How does an antibody grip a surface where greasy side chains lie right beside charged ones? This site on a cupin domain-containing protein from Acidobacteriota mixes leucines, a valine and a proline, which tend to hide from water, with acidic, basic and polar groups that are costly to bury without a partner.

The target sequence: MSSLPRLYQWDEIALEKVTEMVARKVVVGDREMLAQVYLKQGTLVPLHEHESEQMTYVLQGALRFLVDGEELTVREGEVLRIPGHRAHQVVALEDTFVLGVFSPVRNAVTA

The starting antibody Fv: VH: EVQLVESGGGLVQPGGSLRLSCAASEFSLSDYRMSWVRQAPGKGLEWVSVIFHDGRIKYADSVKGRFTISRDNSKNTLYLQMNSLRAEDTGVYYCARLDLSQLDYWGQGTLVTVSS VL: DIQMTQSPSSLSASVGDRVTITCQASQDIFLALNWYQQKPGKAPKLLIFDADKLETGVPSRFSASGSGTDFTFTISSLQPEDIATYYCHQGLFYPQTFGQGTRLEIK

Backbone model:
């Protein structure tokens, strides 16, 4: 089943409301996953870490990351790569839309 | 149970050097961030240094350039090399494990006394 | 650098009393505030992390709350074994910083 090609259309995937401030759509492969994530201005994703390497592509808006205590602002058109097991916290500086890429596949996450 | 055991403290003259060790058991040092925290007699806690999973290091300004944190993963041991010691470095030195932002396990400490 | 200011610096209370300690950060640390107990001659012990979460094995009479810059630690009914110095701590920013401590004594 998982070895067959499958076409996904983002507009046909139901938006999952994770919190009042965060919503997402997820496509999961064998080795990676893609997440479209919507964050309202002021959203805090508290400090966390995971095995998966993460690439956060900001399509609209801006995010402030703290990665092991170092502050980084990621704006529209930019991508932040976070190595696996690197602790990070995120604050949305404005209403923000991102494409998150995770490898390996990550259990249920917001950012 | 997780244990952290510090050793290597003692009496040393100003300008001298001392190397502290912290032996860890029941977890691998390579999987965690590790910190040194010190406490001058009758005073509060002061963070000294951290070493991250990938070997990145940070120091308090008061020790930068004089102290070196390191680890030997094969011995599961954390070290603090203290050079150019000053009277204000006197205190109990704790080795502690950092989980995200909290220090979840601490050793019992080793006393360093810097005195003429 | 983030300064952590605890109040009070010392406190005397009777067994059974409700004890409250406050901690103020000089800038927003969100939820990343920890509380430690240090008994005389002993190493500090983590009691509460992420502002309000109890570490495993910590008695339920201990609790905490807060976010941003203002945080509160409470012992609902003081016990004789709670004599200690209590520290708040932030480890989100570097240098990591502790409050100056609150020494708790029994009347």
């Amino acid at each position: 089943m998982s070895s067959l090609p499958r076409l996904y259309q983002w507009d046909e995937i139901a938006l999952e409301k994770v919190t009042e401030m965060v919503a997402r759509k997820v496509v999961v492969g064998d080795r990676e996953m893609l997440a479209q994530v919507y964050l309202k201005q002021g959203t805090l994703v508290p400090l966390h870490e995971h095995e998966s390497e993460q690439m956060t592509y900001v399509l609209q808006g801006a995010l402030r990351f703290l990665v092991d205590g170092e502050e980084l602002t990621v704006r529209e058109g930019e991508v932040l790569r976070i190595p696996g097991h690197r602790a990070h916290q995120v604050v949305a500086l404005e209403d923000t839309f991102v494409l998150g890429v995770f490898s390996p596949v990550r259990n249920a996450v917001t950012a | 149970e997780v244990q952290l055991v510090e050793s290597g403290g003692g009496l040393v003259q100003p300008g001298g050097s001392l190397r502290l060790s912290c032996a860890a058991s029941e977890f691998s040092l390579s999987d965690y961030r590790m910190s040194w925290v010190r406490q001058a007699p009758g005073k509060g806690l002061e963070w000294v240094s951290v070493i991250f999973h990938d070997g990145r290091i940070k120091y308090a300004d008061s020790v930068k350039g004089r102290f070196t944190i390191s680890r030997d993963n094969s011995k599961n041991t954390l070290y603090l090399q203290m050079n150019s010691l000053r009277a204000e470095d006197t205190g109990v030195y704790y080795c502690a494990r950092l989980d995200l932002s909290q220090l979840d396990y601490w050793g019992q400490g080793t006393l360093v006394t810097v005195s003429s | 650098d983030i300064q952590m200011t605890q109040s009070p610096s010392s406190l005397s209370a009777s067994v059974g009393d409700r004890v409250t300690i406050t901690c103020q950060a000089s800038q927003d640390i969100f939820l990343a505030l920890n509380w430690y107990q240090q008994k005389p001659g002993k190493a500090p012990k983590l009691l509460i992390f992420d502002a309000d979460k109890l570490e495993t094995g910590v008695p339920s009479r201990f609790s905490a709350s807060g976010s941003g810059t203002d945080f509160t630690f409470t012992i609902s009914s003081l016990q004789p074994e709670d004599i200690a110095t209590y520290y708040c701590h932030q480890g989100l920013f570097y240098p990591q910083t502790f409050g100056q401590g609150t020494r708790l004594e029994i009347k």

All structures and binding changes here are computed predictions, not observations. Antibody residues carry H: or L: for the heavy or light chain, target residues have no prefix, and numbering runs sequentially along each chain. Each mutant is built on, and compared with, the best design so far.

What does H:p.Arg33Gln + L:p.Phe30Leu do? Predicted affinity is far lower. Originally, H:Arg33 in CDR-H1 forms a salt bridge with Glu49, while L:Phe30 in CDR-L1 rests against Leu44, Gln89 and Val91. The mutant cannot be placed reliably on the target. Losing the charge, the ring or both could be responsible.

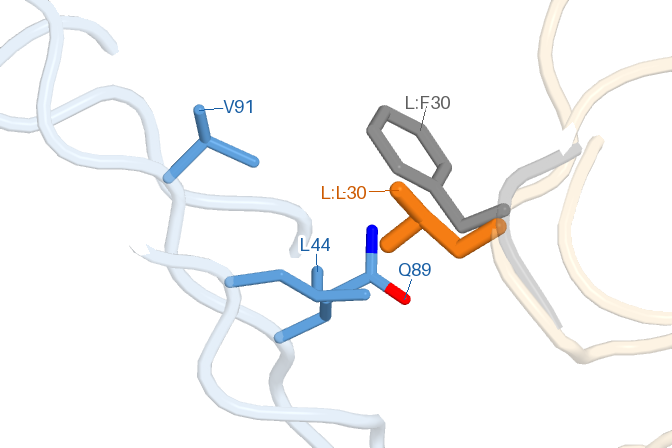
L:p.Phe30Leu is overlaid on the earlier pose near Leu44, Gln89 and Val91, with the old side chain gray, the new one orange and target residues blue. Only one of the repeated predictions is pictured each time, with dashes for its possible hydrogen bonds; the discussion ignores those that don't recur across predictions.

How does L:p.Tyr94Arg fare? It scores far below the starting design. L:Tyr94 in CDR-L3 only grazes Asp68 and Gly69, and the mutant has no dependable binding geometry. Arginine might seem a natural partner for Asp68, and these faint contacts do not explain so large a drop.

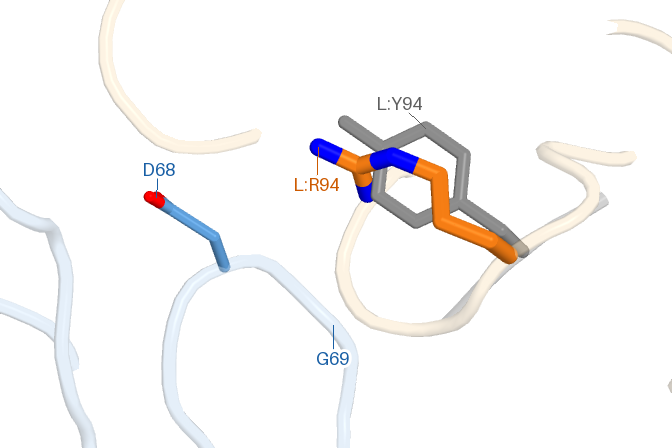
L:p.Tyr94Arg is shown beside Asp68 and Gly69.

What about H:p.Leu100Ala + L:p.Phe30Leu? The pair is predicted to diminish binding sharply. H:Leu100 in CDR-H3 lies along the target loop of Leu47, His48 and Glu49. Both mutations shrink hydrophobic side chains, probably sacrificing packing, but the resulting complex is too uncertain to show how.

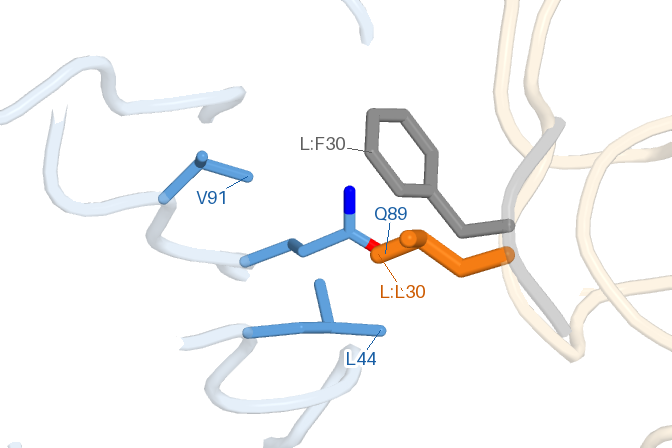
L:p.Phe30Leu is overlaid on the earlier pose by Leu44, Gln89 and Val91.

What happens with L:p.Phe30Leu + L:p.Phe93Tyr? This mutant is predicted to bind worse. L:Leu30 keeps Leu44 but no longer reaches Gln89 or Val91. In CDR-L3, L:Tyr93 preserves the contact with Leu66 and adds a hydrogen bond to Glu71. The lost packing plausibly outweighs that bond, although neither mutation is tested alone.

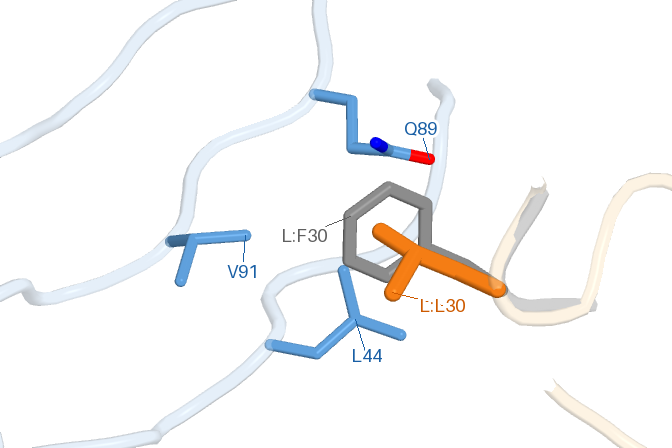
L:p.Phe30Leu appears with Leu44, Gln89 and Val91.

What comes of H:p.His53Lys? Predicted affinity is higher, making this the best design so far. In CDR-H2, histidine only brushes Glu49 and His85, whereas lysine forms a salt bridge with Glu49. A longer, dependably positive side chain likely suits that carboxylate better than a mostly neutral ring.

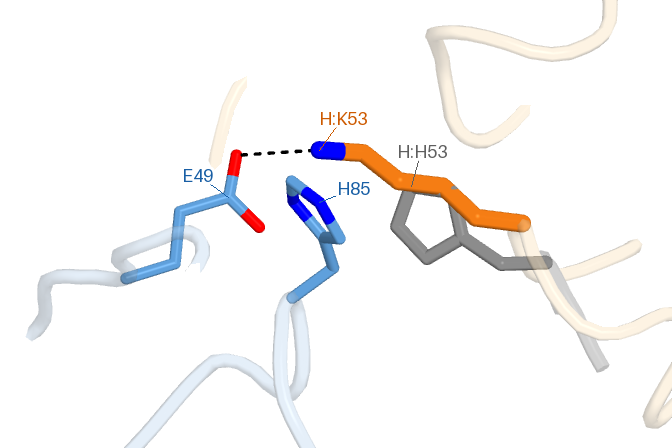
H:p.His53Lys is shown with Glu49 and His85.

Where does H:p.Arg56His + L:p.Tyr94Asp land? It scores far below the best design so far, with no trustworthy pose. Beforehand, H:Arg56 in CDR-H2 pairs with Asp68 and leans on the like-charged Arg86, while L:Tyr94 now sits against Asp68 and Gly69. Removing a positive partner for Asp68 while placing a negative charge nearby may turn attraction into repulsion.

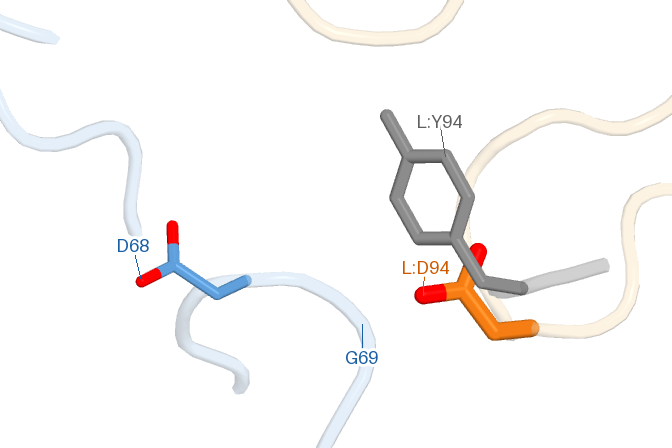
L:p.Tyr94Asp is drawn next to Asp68 and Gly69.

How does L:p.Phe30Tyr + L:p.Leu31Ile compare? It is predicted to boost binding, and both mutations are carried forward. Tyrosine retains the ring's contacts with Leu44, Gln89 and Val91. Isoleucine keeps Leu44 and also reaches Pro46. Fuller coverage of this hydrophobic patch is a reasonable explanation, though the credit cannot be divided.

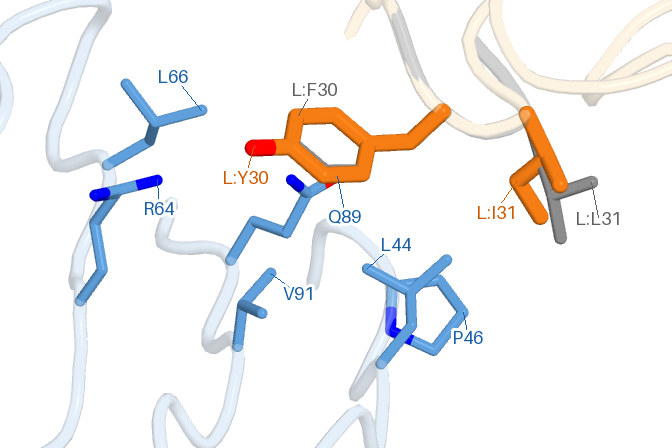
L:p.Phe30Tyr + L:p.Leu31Ile is shown among Leu44, Pro46, Arg64, Leu66, Gln89 and Val91.

What is the effect of H:p.Leu29Val + L:p.Ala32Asn? Predicted affinity is about the same, so the pair is not kept. Neither residue at H:29, in CDR-H1, holds a lasting target contact. In CDR-L1, asparagine hydrogen-bonds to Gln89, where alanine had no steady partner. L:Tyr30 also gains Leu66, but L:Leu92 loses Gln89, so gains and losses may cancel.

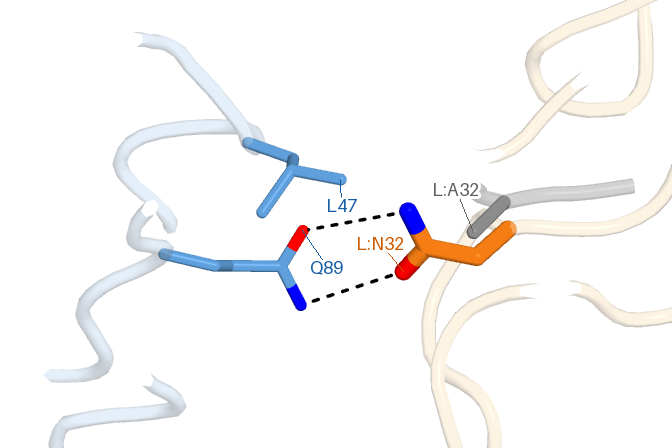
L:p.Ala32Asn appears beside Leu47 and Gln89.

And L:p.Leu92His? It is predicted to bind worse. Leucine at this CDR-L3 position touches Leu47, Leu66 and Gln89, while histidine keeps only the leucines. L:Tyr30 picks up a hydrogen bond to Glu71, apparently too little to repay the lost packing against Gln89.

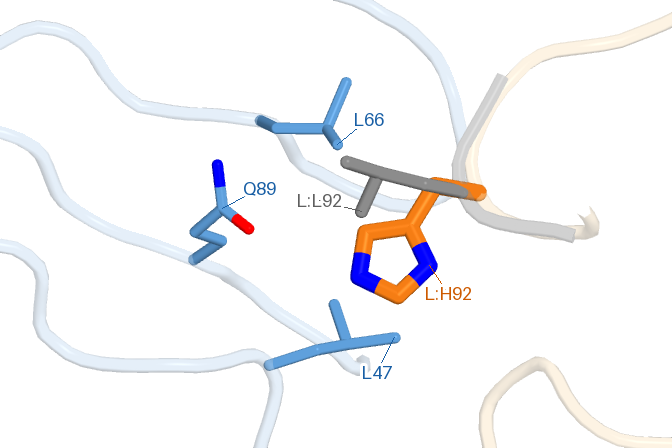
L:p.Leu92His is shown with Leu47, Leu66 and Gln89.

What follows from H:p.Lys58Arg + L:p.Phe93Asp? Predicted affinity is much lower, and no convincing pose emerges. H:Lys58 in CDR-H2 had a salt bridge to Glu70, and L:Phe93 covered Leu66. Arginine conserves charge, whereas aspartate puts an acid by a leucine and close to Glu71. That makes aspartate the likelier cause, though it is not isolated.

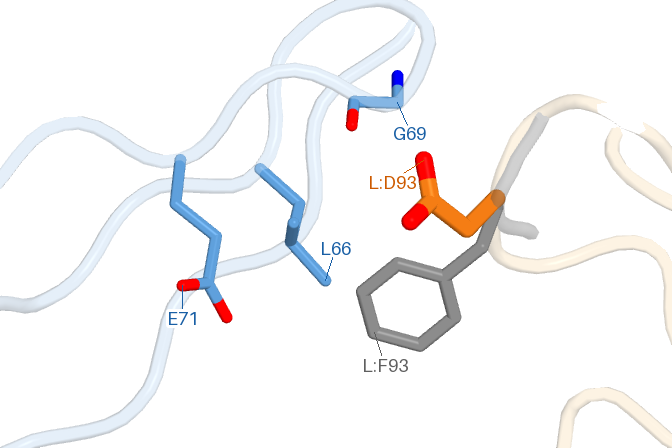
L:p.Phe93Asp is overlaid on the earlier pose near Leu66, Gly69 and Glu71.

How does L:p.Ala32Asn + L:p.Leu92His turn out? It scores above the best design so far and takes its place. L:Asn32 adds a hydrogen bond to Gln89, while L:His92 gives up Leu47 and Gln89, stays on Leu66 and hydrogen-bonds to Glu71. Elsewhere, H:Lys53 gains a bond to the His85 backbone, but H:Arg33 loses its bridge to Glu49, H:Arg56 its packing on Arg86, and L:Tyr30 its contact with Leu44.

Neither mutation brought a gain in its earlier setting. They seem to cooperate, perhaps because asparagine takes care of Gln89 while histidine engages Glu71.

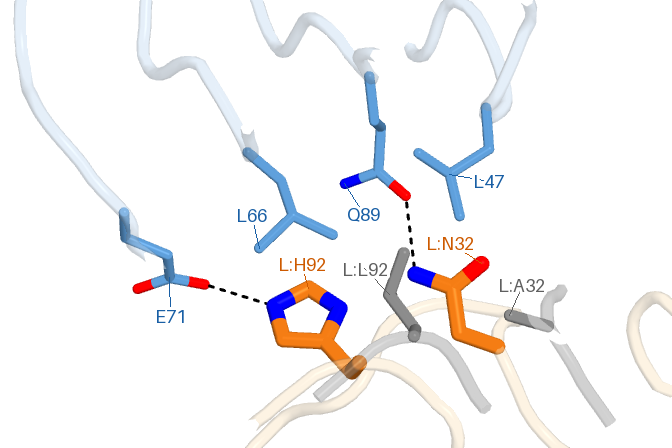
L:p.Ala32Asn + L:p.Leu92His is drawn with Leu47, Leu66, Glu71 and Gln89.

What does H:p.Ser28Thr bring? Predicted binding is essentially unchanged, and serine stays. Neither side chain at this CDR-H1 position steadily meets the target, so the added methyl group presumably has nothing to grip.

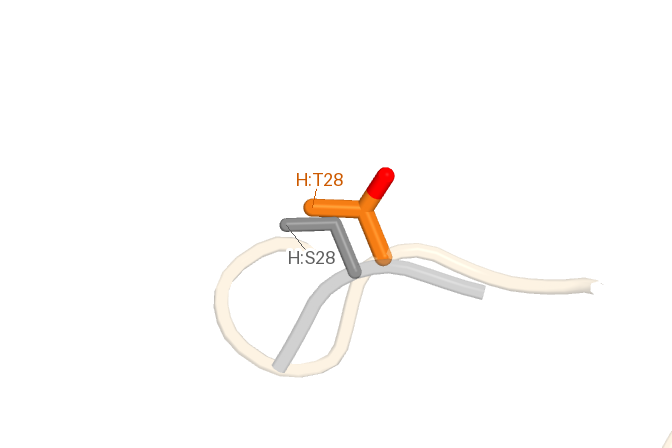
H:p.Ser28Thr is shown with no target residue close enough to draw.

How about H:p.Arg56His + H:p.Leu100Arg? Together they are predicted to diminish binding. H:His56 rests on Arg86 and relieves the like-charge pairing, but forfeits the Asp68 salt bridge. H:Arg100 keeps Leu47, loses His48 and Glu49, and forms no salt bridge in return. L:Tyr30 also loses a hydrogen bond to Arg64. Either mutation could account for the decline.

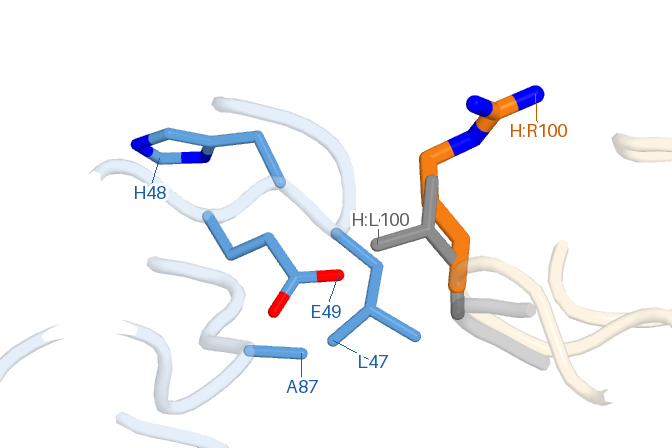
H:p.Leu100Arg appears with Leu47, His48, Glu49 and Ala87.

Where does L:p.Glu55Gln lead? It scores about level and is not adopted. This CDR-L2 position has no stable target contact with either residue. L:Tyr30 regains Leu44, without evident benefit.

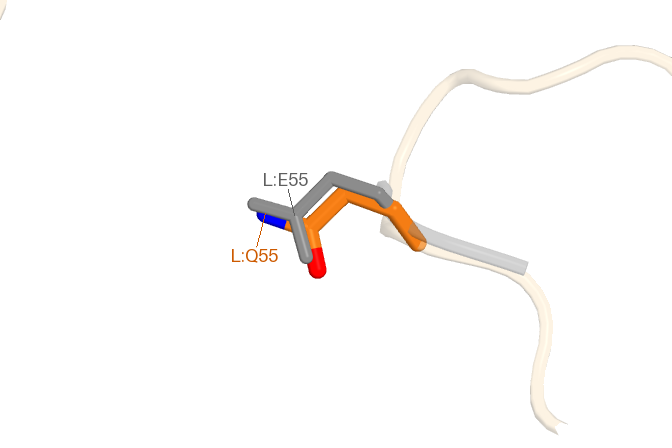
L:p.Glu55Gln is shown with no target residue within drawing range.

What results from H:p.Leu100Val? Predicted affinity is lower. The shorter valine holds Leu47 but loses His48 and Glu49. Other contacts shift too: H:Arg33 recovers Glu49 and replaces H:Lys53 in bonding to the His85 backbone, while L:Tyr30 lets go of Arg64. Since valine is also hydrophobic, leucine's reach and shape appear to matter.

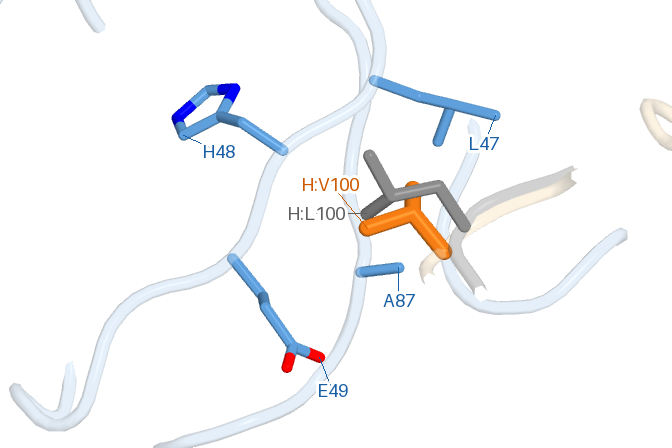
H:p.Leu100Val is drawn beside Leu47, His48, Glu49 and Ala87.

The best design overall carries H:p.His53Lys + L:p.Phe30Tyr + L:p.Leu31Ile + L:p.Ala32Asn + L:p.Leu92His. It has a confidently modelled interface and is predicted to bind far better than the start.

Its sequence: VH: EVQLVESGGGLVQPGGSLRLSCAASEFSLSDYRMSWVRQAPGKGLEWVSVIFKDGRIKYADSVKGRFTISRDNSKNTLYLQMNSLRAEDTGVYYCARLDLSQLDYWGQGTLVTVSS VL: DIQMTQSPSSLSASVGDRVTITCQASQDIYINLNWYQQKPGKAPKLLIFDADKLETGVPSRFSASGSGTDFTFTISSLQPEDIATYYCHQGHFYPQTFGQGTRLEIK

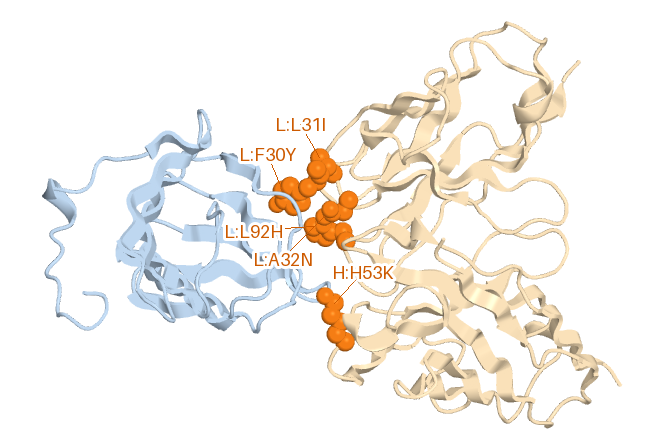
The final complex shows the target in pale blue and the antibody in pale orange, with side chains that differ from the start as orange spheres.

For this target, the predictions favor positive heavy-chain residues facing the acids: H:Lys53 at Glu49, H:Arg56 at Asp68 and H:Lys58 at Glu70, with the negative H:Asp54 answering Arg86. They favor close packing from H:Leu100 along Leu47 to Glu49, L:Ile31 on Leu44 and Pro46, and aromatic rings at L:30, L:93 and L:94. L:Asn32 and L:His92 are favored as a pair, hydrogen-bonding to Gln89 and Glu71.

They argue against shortening H:Leu100, putting a charge at L:94, or introducing L:His92 alone. With less certainty, because the mutations came in pairs, they also disfavor leucine at L:30, aspartate at L:93, histidine at H:56 and arginine at H:100.